# Editing a nanobody against a bacterial GTP pyrophosphokinase

The starting design is a 112-residue nanobody with no reliably modelled position on its target, a bacterial GTP pyrophosphokinase or possibly one domain of it.

Target sequence: MLSKAIGIATNAFQGVIDAKGNPYIDHAMRVMSKMDTEEEKIIAVLHDVVEDTEMTLHELQEAGFSRTVLETIGMLTKKPDMKYFDYIEDIHSSELASKIKIAEIEDNQDIMRVRKMSFQTYTAAERVKKTLAILRDEGSGGKF

Starting nanobody: EVQLVESGGGLVQAGGSLRLSCVASGIGANLDSMAWYRQPPGNERDWVATIFQDSTYYADSVKGRFTVSRDNAKNTLYLQMNSLEPEDTATYYCWDLSRDIWGQGTLVTVSS

Here is the predicted structure of the unmutated complex.
Amino acid sequence: MLSKAIGIATNAFQGVIDAKGNPYIDHAMRVMSKMDTEEEKIIAVLHDVVEDTEMTLHELQEAGFSRTVLETIGMLTKKPDMKYFDYIEDIHSSELASKIKIAEIEDNQDIMRVRKMSFQTYTAAERVKKTLAILRDEGSGGKF
Amino acid sequence: EVQLVESGGGLVQAGGSLRLSCVASGIGANLDSMAWYRQPPGNERDWVATIFQDSTYYADSVKGRFTVSRDNAKNTLYLQMNSLEPEDTATYYCWDLSRDIWGQGTLVTVSS
């Protein structure tokens, strides 16, 4: 299933770049490389496919991905009318989704330092700090 | 500015083998994140194989028959294709994932 996920992500992100000119597939592969299990790697490489391409959760279901994979990708896909911290609290309810989201944010921070790009605005930097504090707290998912 | 040039395509009979090359040139060229795609006549490009850092990944249709490799000293990516079938007929492209750069392609025709 991992090879299928990589093929799907590679096809879907073809020609897709972020606002800073970086290919999304490269980001997806880096986040995947930080994961430990095959299931985590599948979710990581596909994590933005539904949000950032025309690919749908239905198409991923037809490809044969597990309920856990589909549910976690669904949690990681922010709906347009959802408030940002409501989205983060939903992710925090899942240890698996939290792990993927933290790795995504860390990759974005690493690429900023490596390329010596201007950091985000003050407000954006504060949002990153608050997000990581929520996702990394001692009560992740099942602790309470 | 990185450029990719594929070569090694040609006509081969079913069951045969062929080795494709993709030479990367230009300042900053490297082979850390590379893929092979193919475009069958009249169809869209399909993913074939990826090499990312030290790991390799293959589409199910080519597993066990195709092997991606690289020679960093020559800045060359290879695709070894064995047990070729008529369905493998396509123009084959290499792609640098980190730079979003494509080669011109090399045609492979597999006759029955």

All structures and binding outcomes here are computed, and none rests on a measurement. Numbering runs sequentially along each chain and follows no antibody scheme. Each step edits the incumbent, the best nanobody so far, and is compared with it.

## Step 1: Y to F at position 57, L to F at position 97

Binder Y57 in CDR2 and L97 in CDR3 have no dependable contacts yet. What do two phenylalanines do?

Result: The pair is predicted to boost binding and becomes the incumbent. F57 rests on target L2 and I6, and F97 on target I25, D26 and M29. These largely nonpolar patches plausibly suit phenyl rings, though neither edit is tested alone.

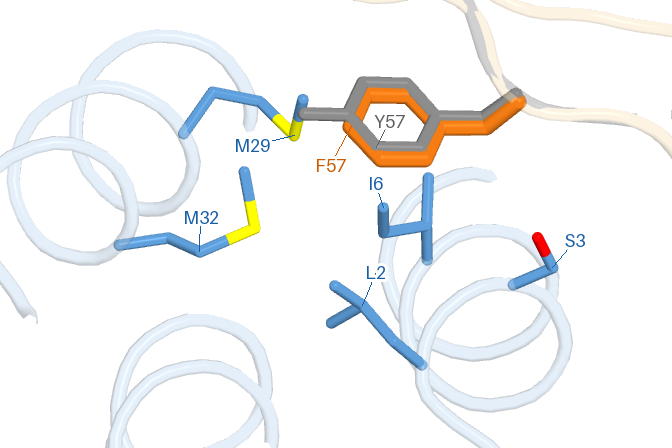
Y to F at position 57 near target L2, I6 and M29, with the old side chain gray, the new one orange and target residues blue. Only one of the repeated predictions is pictured each time, with dashes for its possible hydrogen bonds; the text goes by what most predictions agree on, which may be fewer bonds.

## Step 2: F to Y at position 57, F to Q at position 97

Binder F57 touches target L2 and I6, while F97 covers target I25, D26 and M29. How do more polar residues fare?

Result: The modelled interaction gets weaker, and the incumbent stays. The nanobody loses its defined placement, perhaps because burying a hydroxyl or an amide against nonpolar groups is costly.

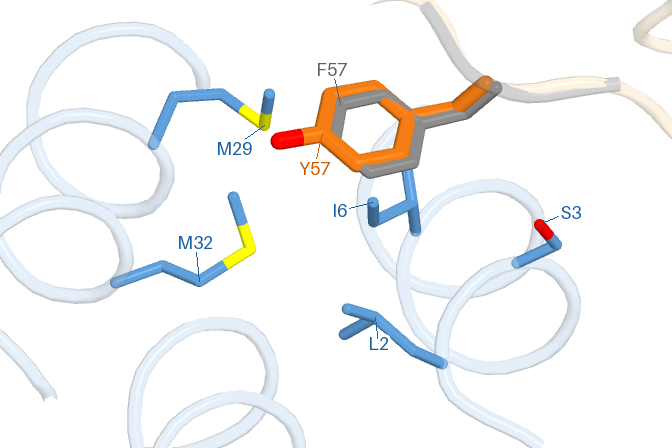
F to Y at position 57 near target L2, I6 and M29.

## Step 3: Q to R at position 53, Y to V at position 58

In CDR2, binder Q53 grazes target S33 and Y58 grazes target S3. What follows from lengthening one and shrinking the other?

Result: A large predicted gain makes this the incumbent. R53 hydrogen-bonds to target S33, while V58 still only brushes target S3. Arginine's reach may help, but the edits share the credit.

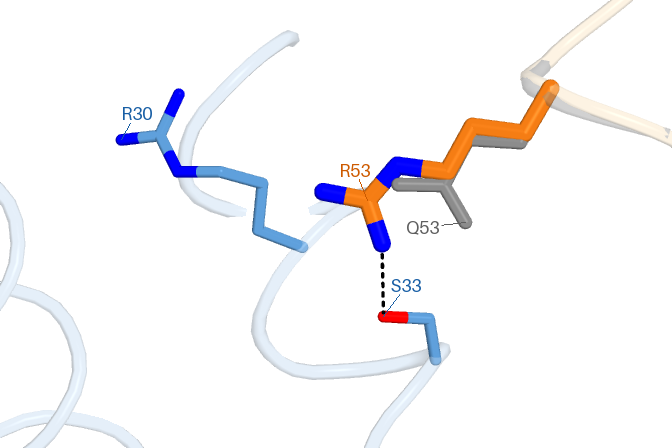
Q to R at position 53 near target R30 and S33.

## Step 4: R to A at position 53, F to M at position 57

Binder R53 bonds to target S33, and F57 now lies against target L2, I6 and M32. How do alanine and methionine compare?

Result: Predicted binding falls sharply, so both edits are dropped. No reliable placement remains. Alanine cannot make the side-chain bond and methionine lacks a flat ring; either could matter.

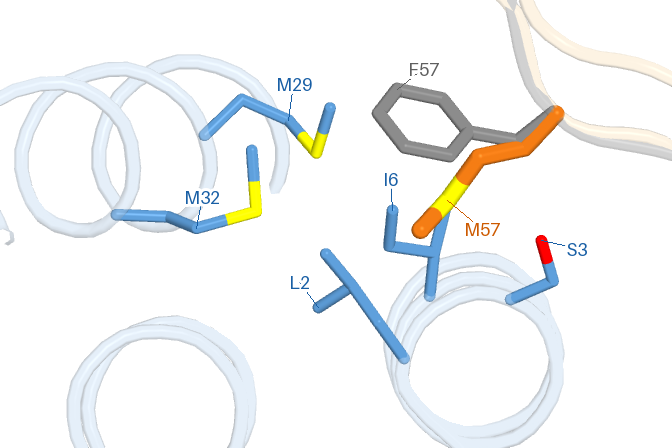
F to M at position 57, overlaid on the incumbent's pose near target L2, I6 and M32.

## Step 5: F to R at position 52, F to L at position 97

Binder F52 in CDR2 sits on target M29 and R30, and F97 on target I25, D26 and M29. What happens on exchanging both rings?

Result: This is a large predicted loss and is discarded. The model cannot settle the complex. Arginine would bring positive charge close to target R30, a possible cause, although leucine's share is unknown.

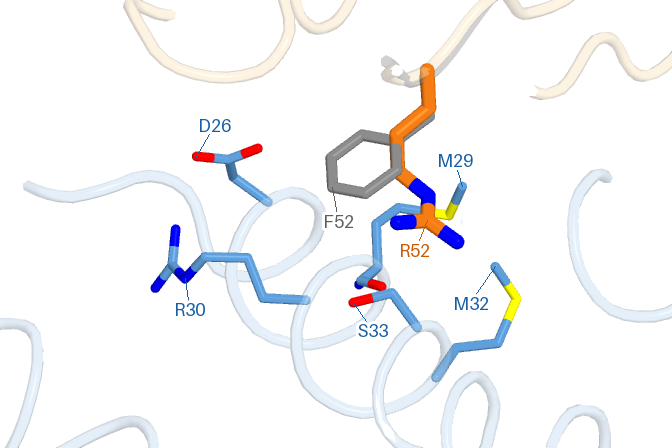
F to R at position 52, overlaid on the incumbent's pose near target D26, M29 and R30.

## Step 6: R to H at position 53, W to L at position 95

Binder R53 reaches target S33, and W95 in CDR3 leans on target T10 and Q14. What do shorter side chains do?

Result: The modelled interaction gets much weaker, leaving the incumbent in place. The variant's position is uncertain. Histidine's shorter reach, leucine's smaller surface or both may be responsible.

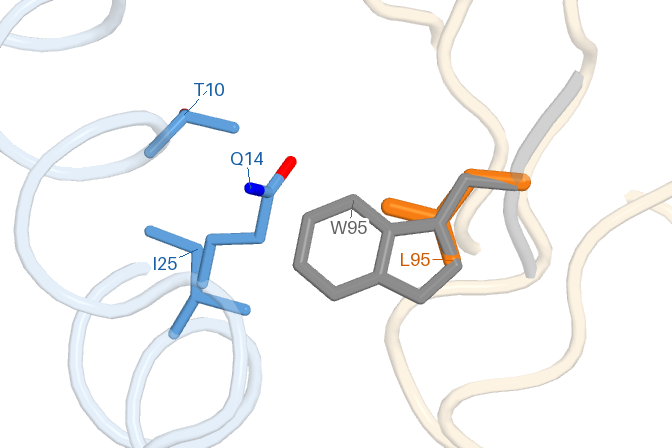
W to L at position 95, overlaid on the incumbent's pose near target T10, Q14 and I25.

## Step 7: F to S at position 57, W to M at position 95

Binder F57 meets target L2, I6 and M32, and W95 meets target T10 and Q14. How do serine and methionine serve here?

Result: The edits are predicted to diminish binding greatly and are set aside. No dependable arrangement emerges, probably because two broad packing surfaces go at once.

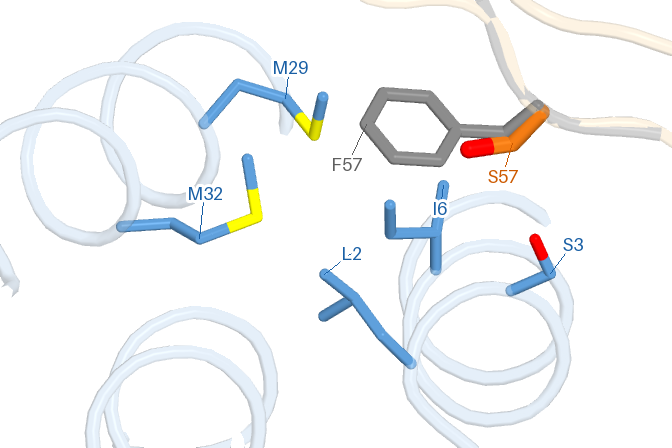
F to S at position 57, overlaid on the incumbent's pose near target L2, I6 and M32.

## Step 8: F to L at position 97, D to N at position 100

Binder F97 spans target I25, D26 and M29, while D100 in CDR3 skims target I17 and P23. What do leucine and a neutral amide change?

Result: Predicted binding is about level, and the incumbent stays. L97 packs against target I25 alone, and N100 keeps the faint contacts. Leucine seems tolerable in this pairing, which points suspicion in step 5 toward R52.

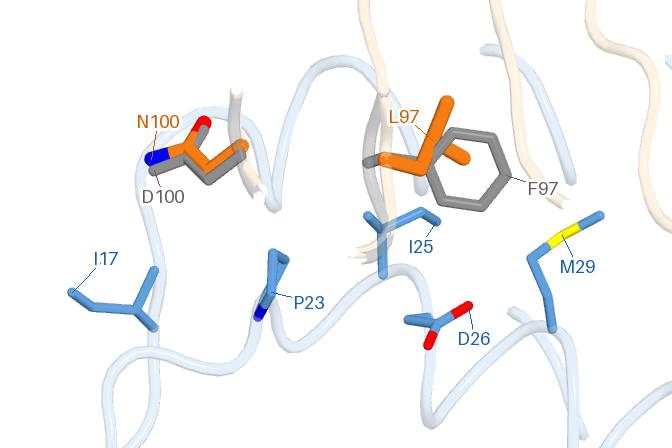
F to L at position 97 and D to N at position 100 near target I17, P23, I25 and M29.

## Step 9: F to K at position 97

Target D26 is acidic and lies under binder F97, along with target I25 and M29. What does a positive charge do here?

Result: A large predicted loss rules the edit out. The nanobody has no trustworthy placement. The cost of burying charge beside isoleucine and methionine likely outweighs any attraction to the aspartate.

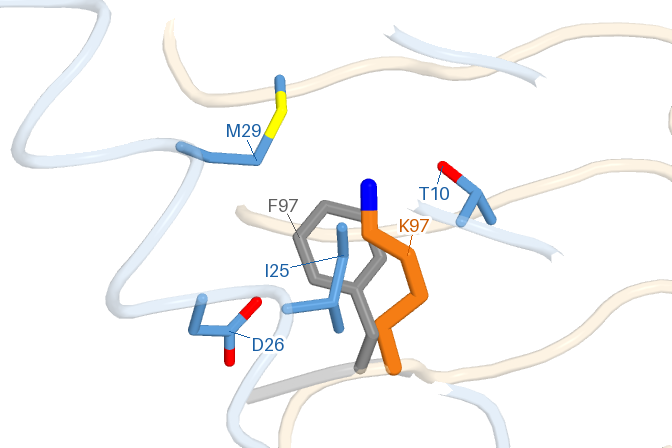
F to K at position 97 near target I25, D26 and M29.

## Step 10: W to Y at position 95

Binder W95 presses on target T10 and Q14. How does another aromatic residue compare?

Result: Tyrosine is predicted to diminish binding steeply and is not kept. The placement becomes uncertain, as in the variants carrying leucine or methionine here. This single edit suggests that tryptophan's broad double ring matters.

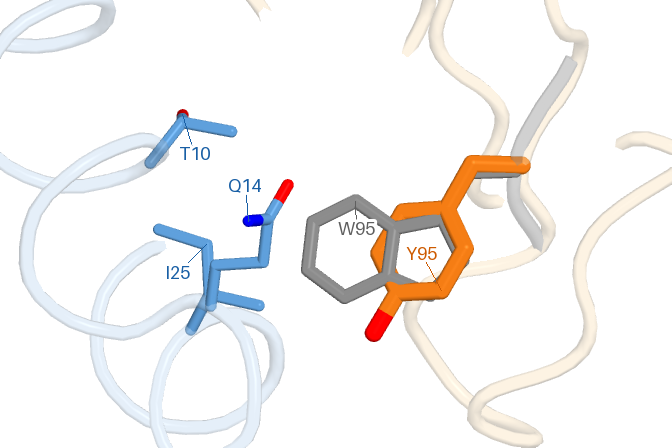
W to Y at position 95, overlaid on the incumbent's pose near target T10, Q14 and I25.

## Step 11: S to V at position 98

Binder S98 in CDR3 lightly touches target P23 and D26. What is the effect of a branched, nonpolar residue?

Result: The modelled interaction weakens greatly, so serine stays. V98 makes the same light contacts, but binder S33 in CDR1 loses its hydrogen bond to target D26. The extra bulk may disturb that neighbouring pair.

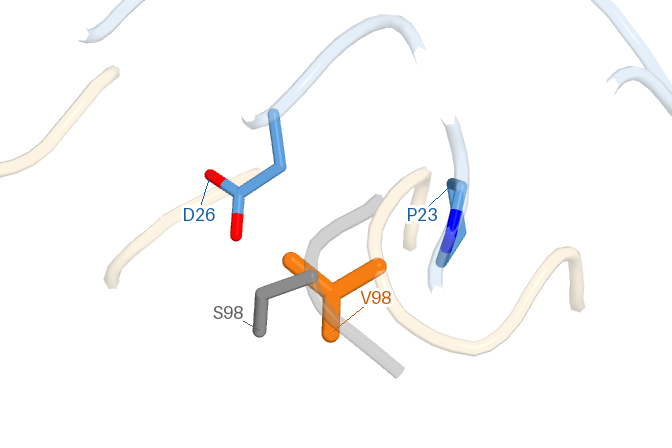
S to V at position 98 near target P23 and D26.

## Step 12: F to Y at position 57

Binder F57 lies on target L2, I6 and M32. What does an added hydroxyl do by itself?

Result: It brings a predicted loss and is dropped. Y57 packs against target I6 and M29, giving up L2 and M32. The hydroxyl probably fits this nonpolar patch poorly and shifts the ring.

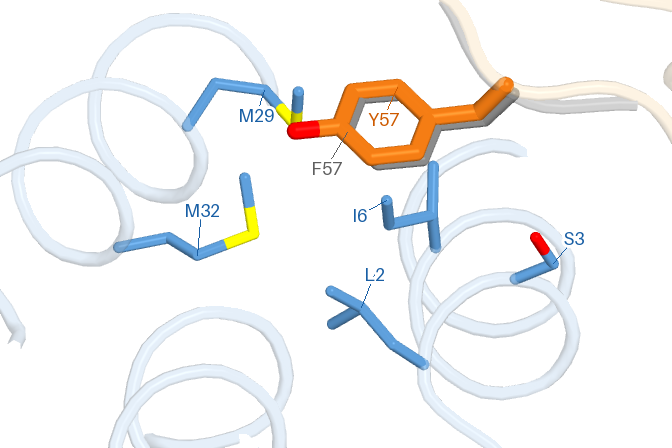
F to Y at position 57 near target L2, I6, M29 and M32.

## Step 13: D to G at position 54

Binder D54 in CDR2 makes no lasting contact with the target. Does removing its side chain matter?

Result: The edit is predicted to boost binding, giving a new incumbent. G54 makes no steady contact either, but binder framework residue Y37 gains a hydrogen bond to target Q14, while R53 loses its bond to target S33. Glycine may let the loop resettle, though the contacts do not establish a cause.

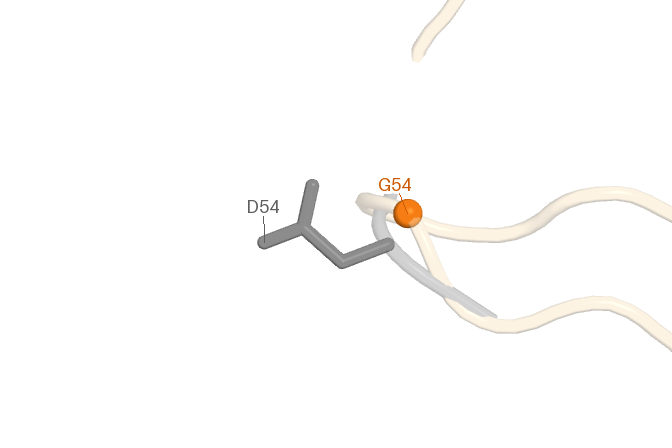
D to G at position 54, with no target residue close enough to be drawn.

## Step 14: T to Q at position 50, D to N at position 100

Binder T50 in CDR2 brushes target I6, T10 and M29, and D100 now rests on target P23. What do two amides bring?

Result: Predicted binding is essentially unchanged, and the incumbent holds. Q50 packs against target T10 and hydrogen-bonds to it, and N100 stays on target P23. Binder Y37 loses its bond to target Q14, so one bond may simply offset another.

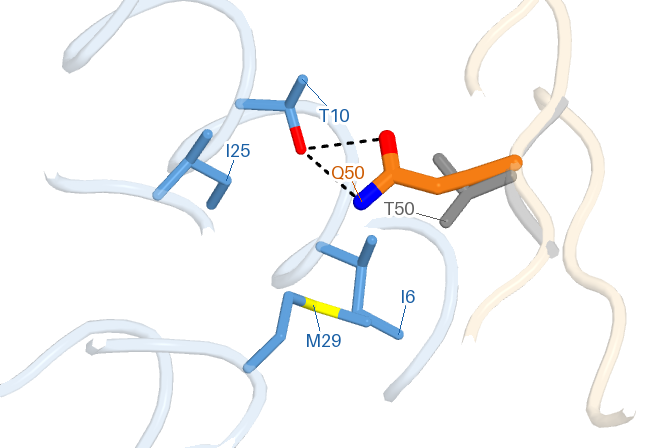
T to Q at position 50 near target I6, T10 and M29.

## Step 15: F to Y at position 52

Binder F52 covers target M29 and R30. How does a hydroxyl fare on this ring?

Result: The modelled interaction gets far weaker, and phenylalanine stays. Y52 keeps only target M29. Binder T50 gains packing on target I6, but the bonds from binder S33 to target D26 and binder Y37 to target Q14 vanish. Accommodating the hydroxyl may shift the whole interface.

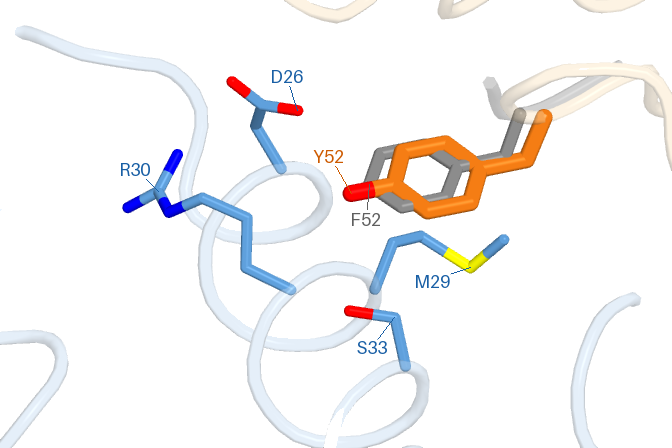
F to Y at position 52 near target D26, M29 and R30.

## The best design

The step 13 design is best overall, with a confidently modelled interface and a large predicted gain over the start. It carries Q to R at position 53, D to G at 54, Y to F at 57, Y to V at 58 and L to F at 97.

Final nanobody: EVQLVESGGGLVQAGGSLRLSCVASGIGANLDSMAWYRQPPGNERDWVATIFRGSTFVADSVKGRFTVSRDNAKNTLYLQMNSLEPEDTATYYCWDFSRDIWGQGTLVTVSS

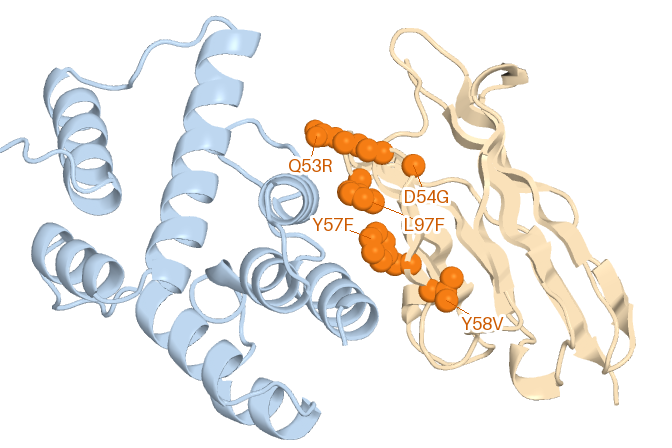
The whole final complex, with the target pale blue, the binder pale orange and side chains that differ from the start as orange spheres.

## What this target wants

The predictions favor aromatic packing on a mostly helical face. Binder F57 covers target L2 and I6, F52 covers target M29 and R30, and F97 covers target I25, D26 and M29. Binder W95 ends up against target Q14, P23 and I25, and framework W47 against target G7 and T10. Positions 52 and 57 favor phenylalanine and 95 favors tryptophan, while 97 needs a nonpolar side chain, with leucine tolerated alongside N100.

Hydrogen bonds run from binder S33 to target D26 and from binder Y37 to target N11 and Q14. Nearby, the predictions favor small residues in the binder: glycine at 54 and serine at 98. Binder R53 packs against target R30 despite their like charges, but neither its contribution nor that of V58 is isolated.

The edits to avoid, by these predictions, are a ring hydroxyl at binder position 52 or 57, lysine at 97, a smaller side chain at 95 and valine at 98.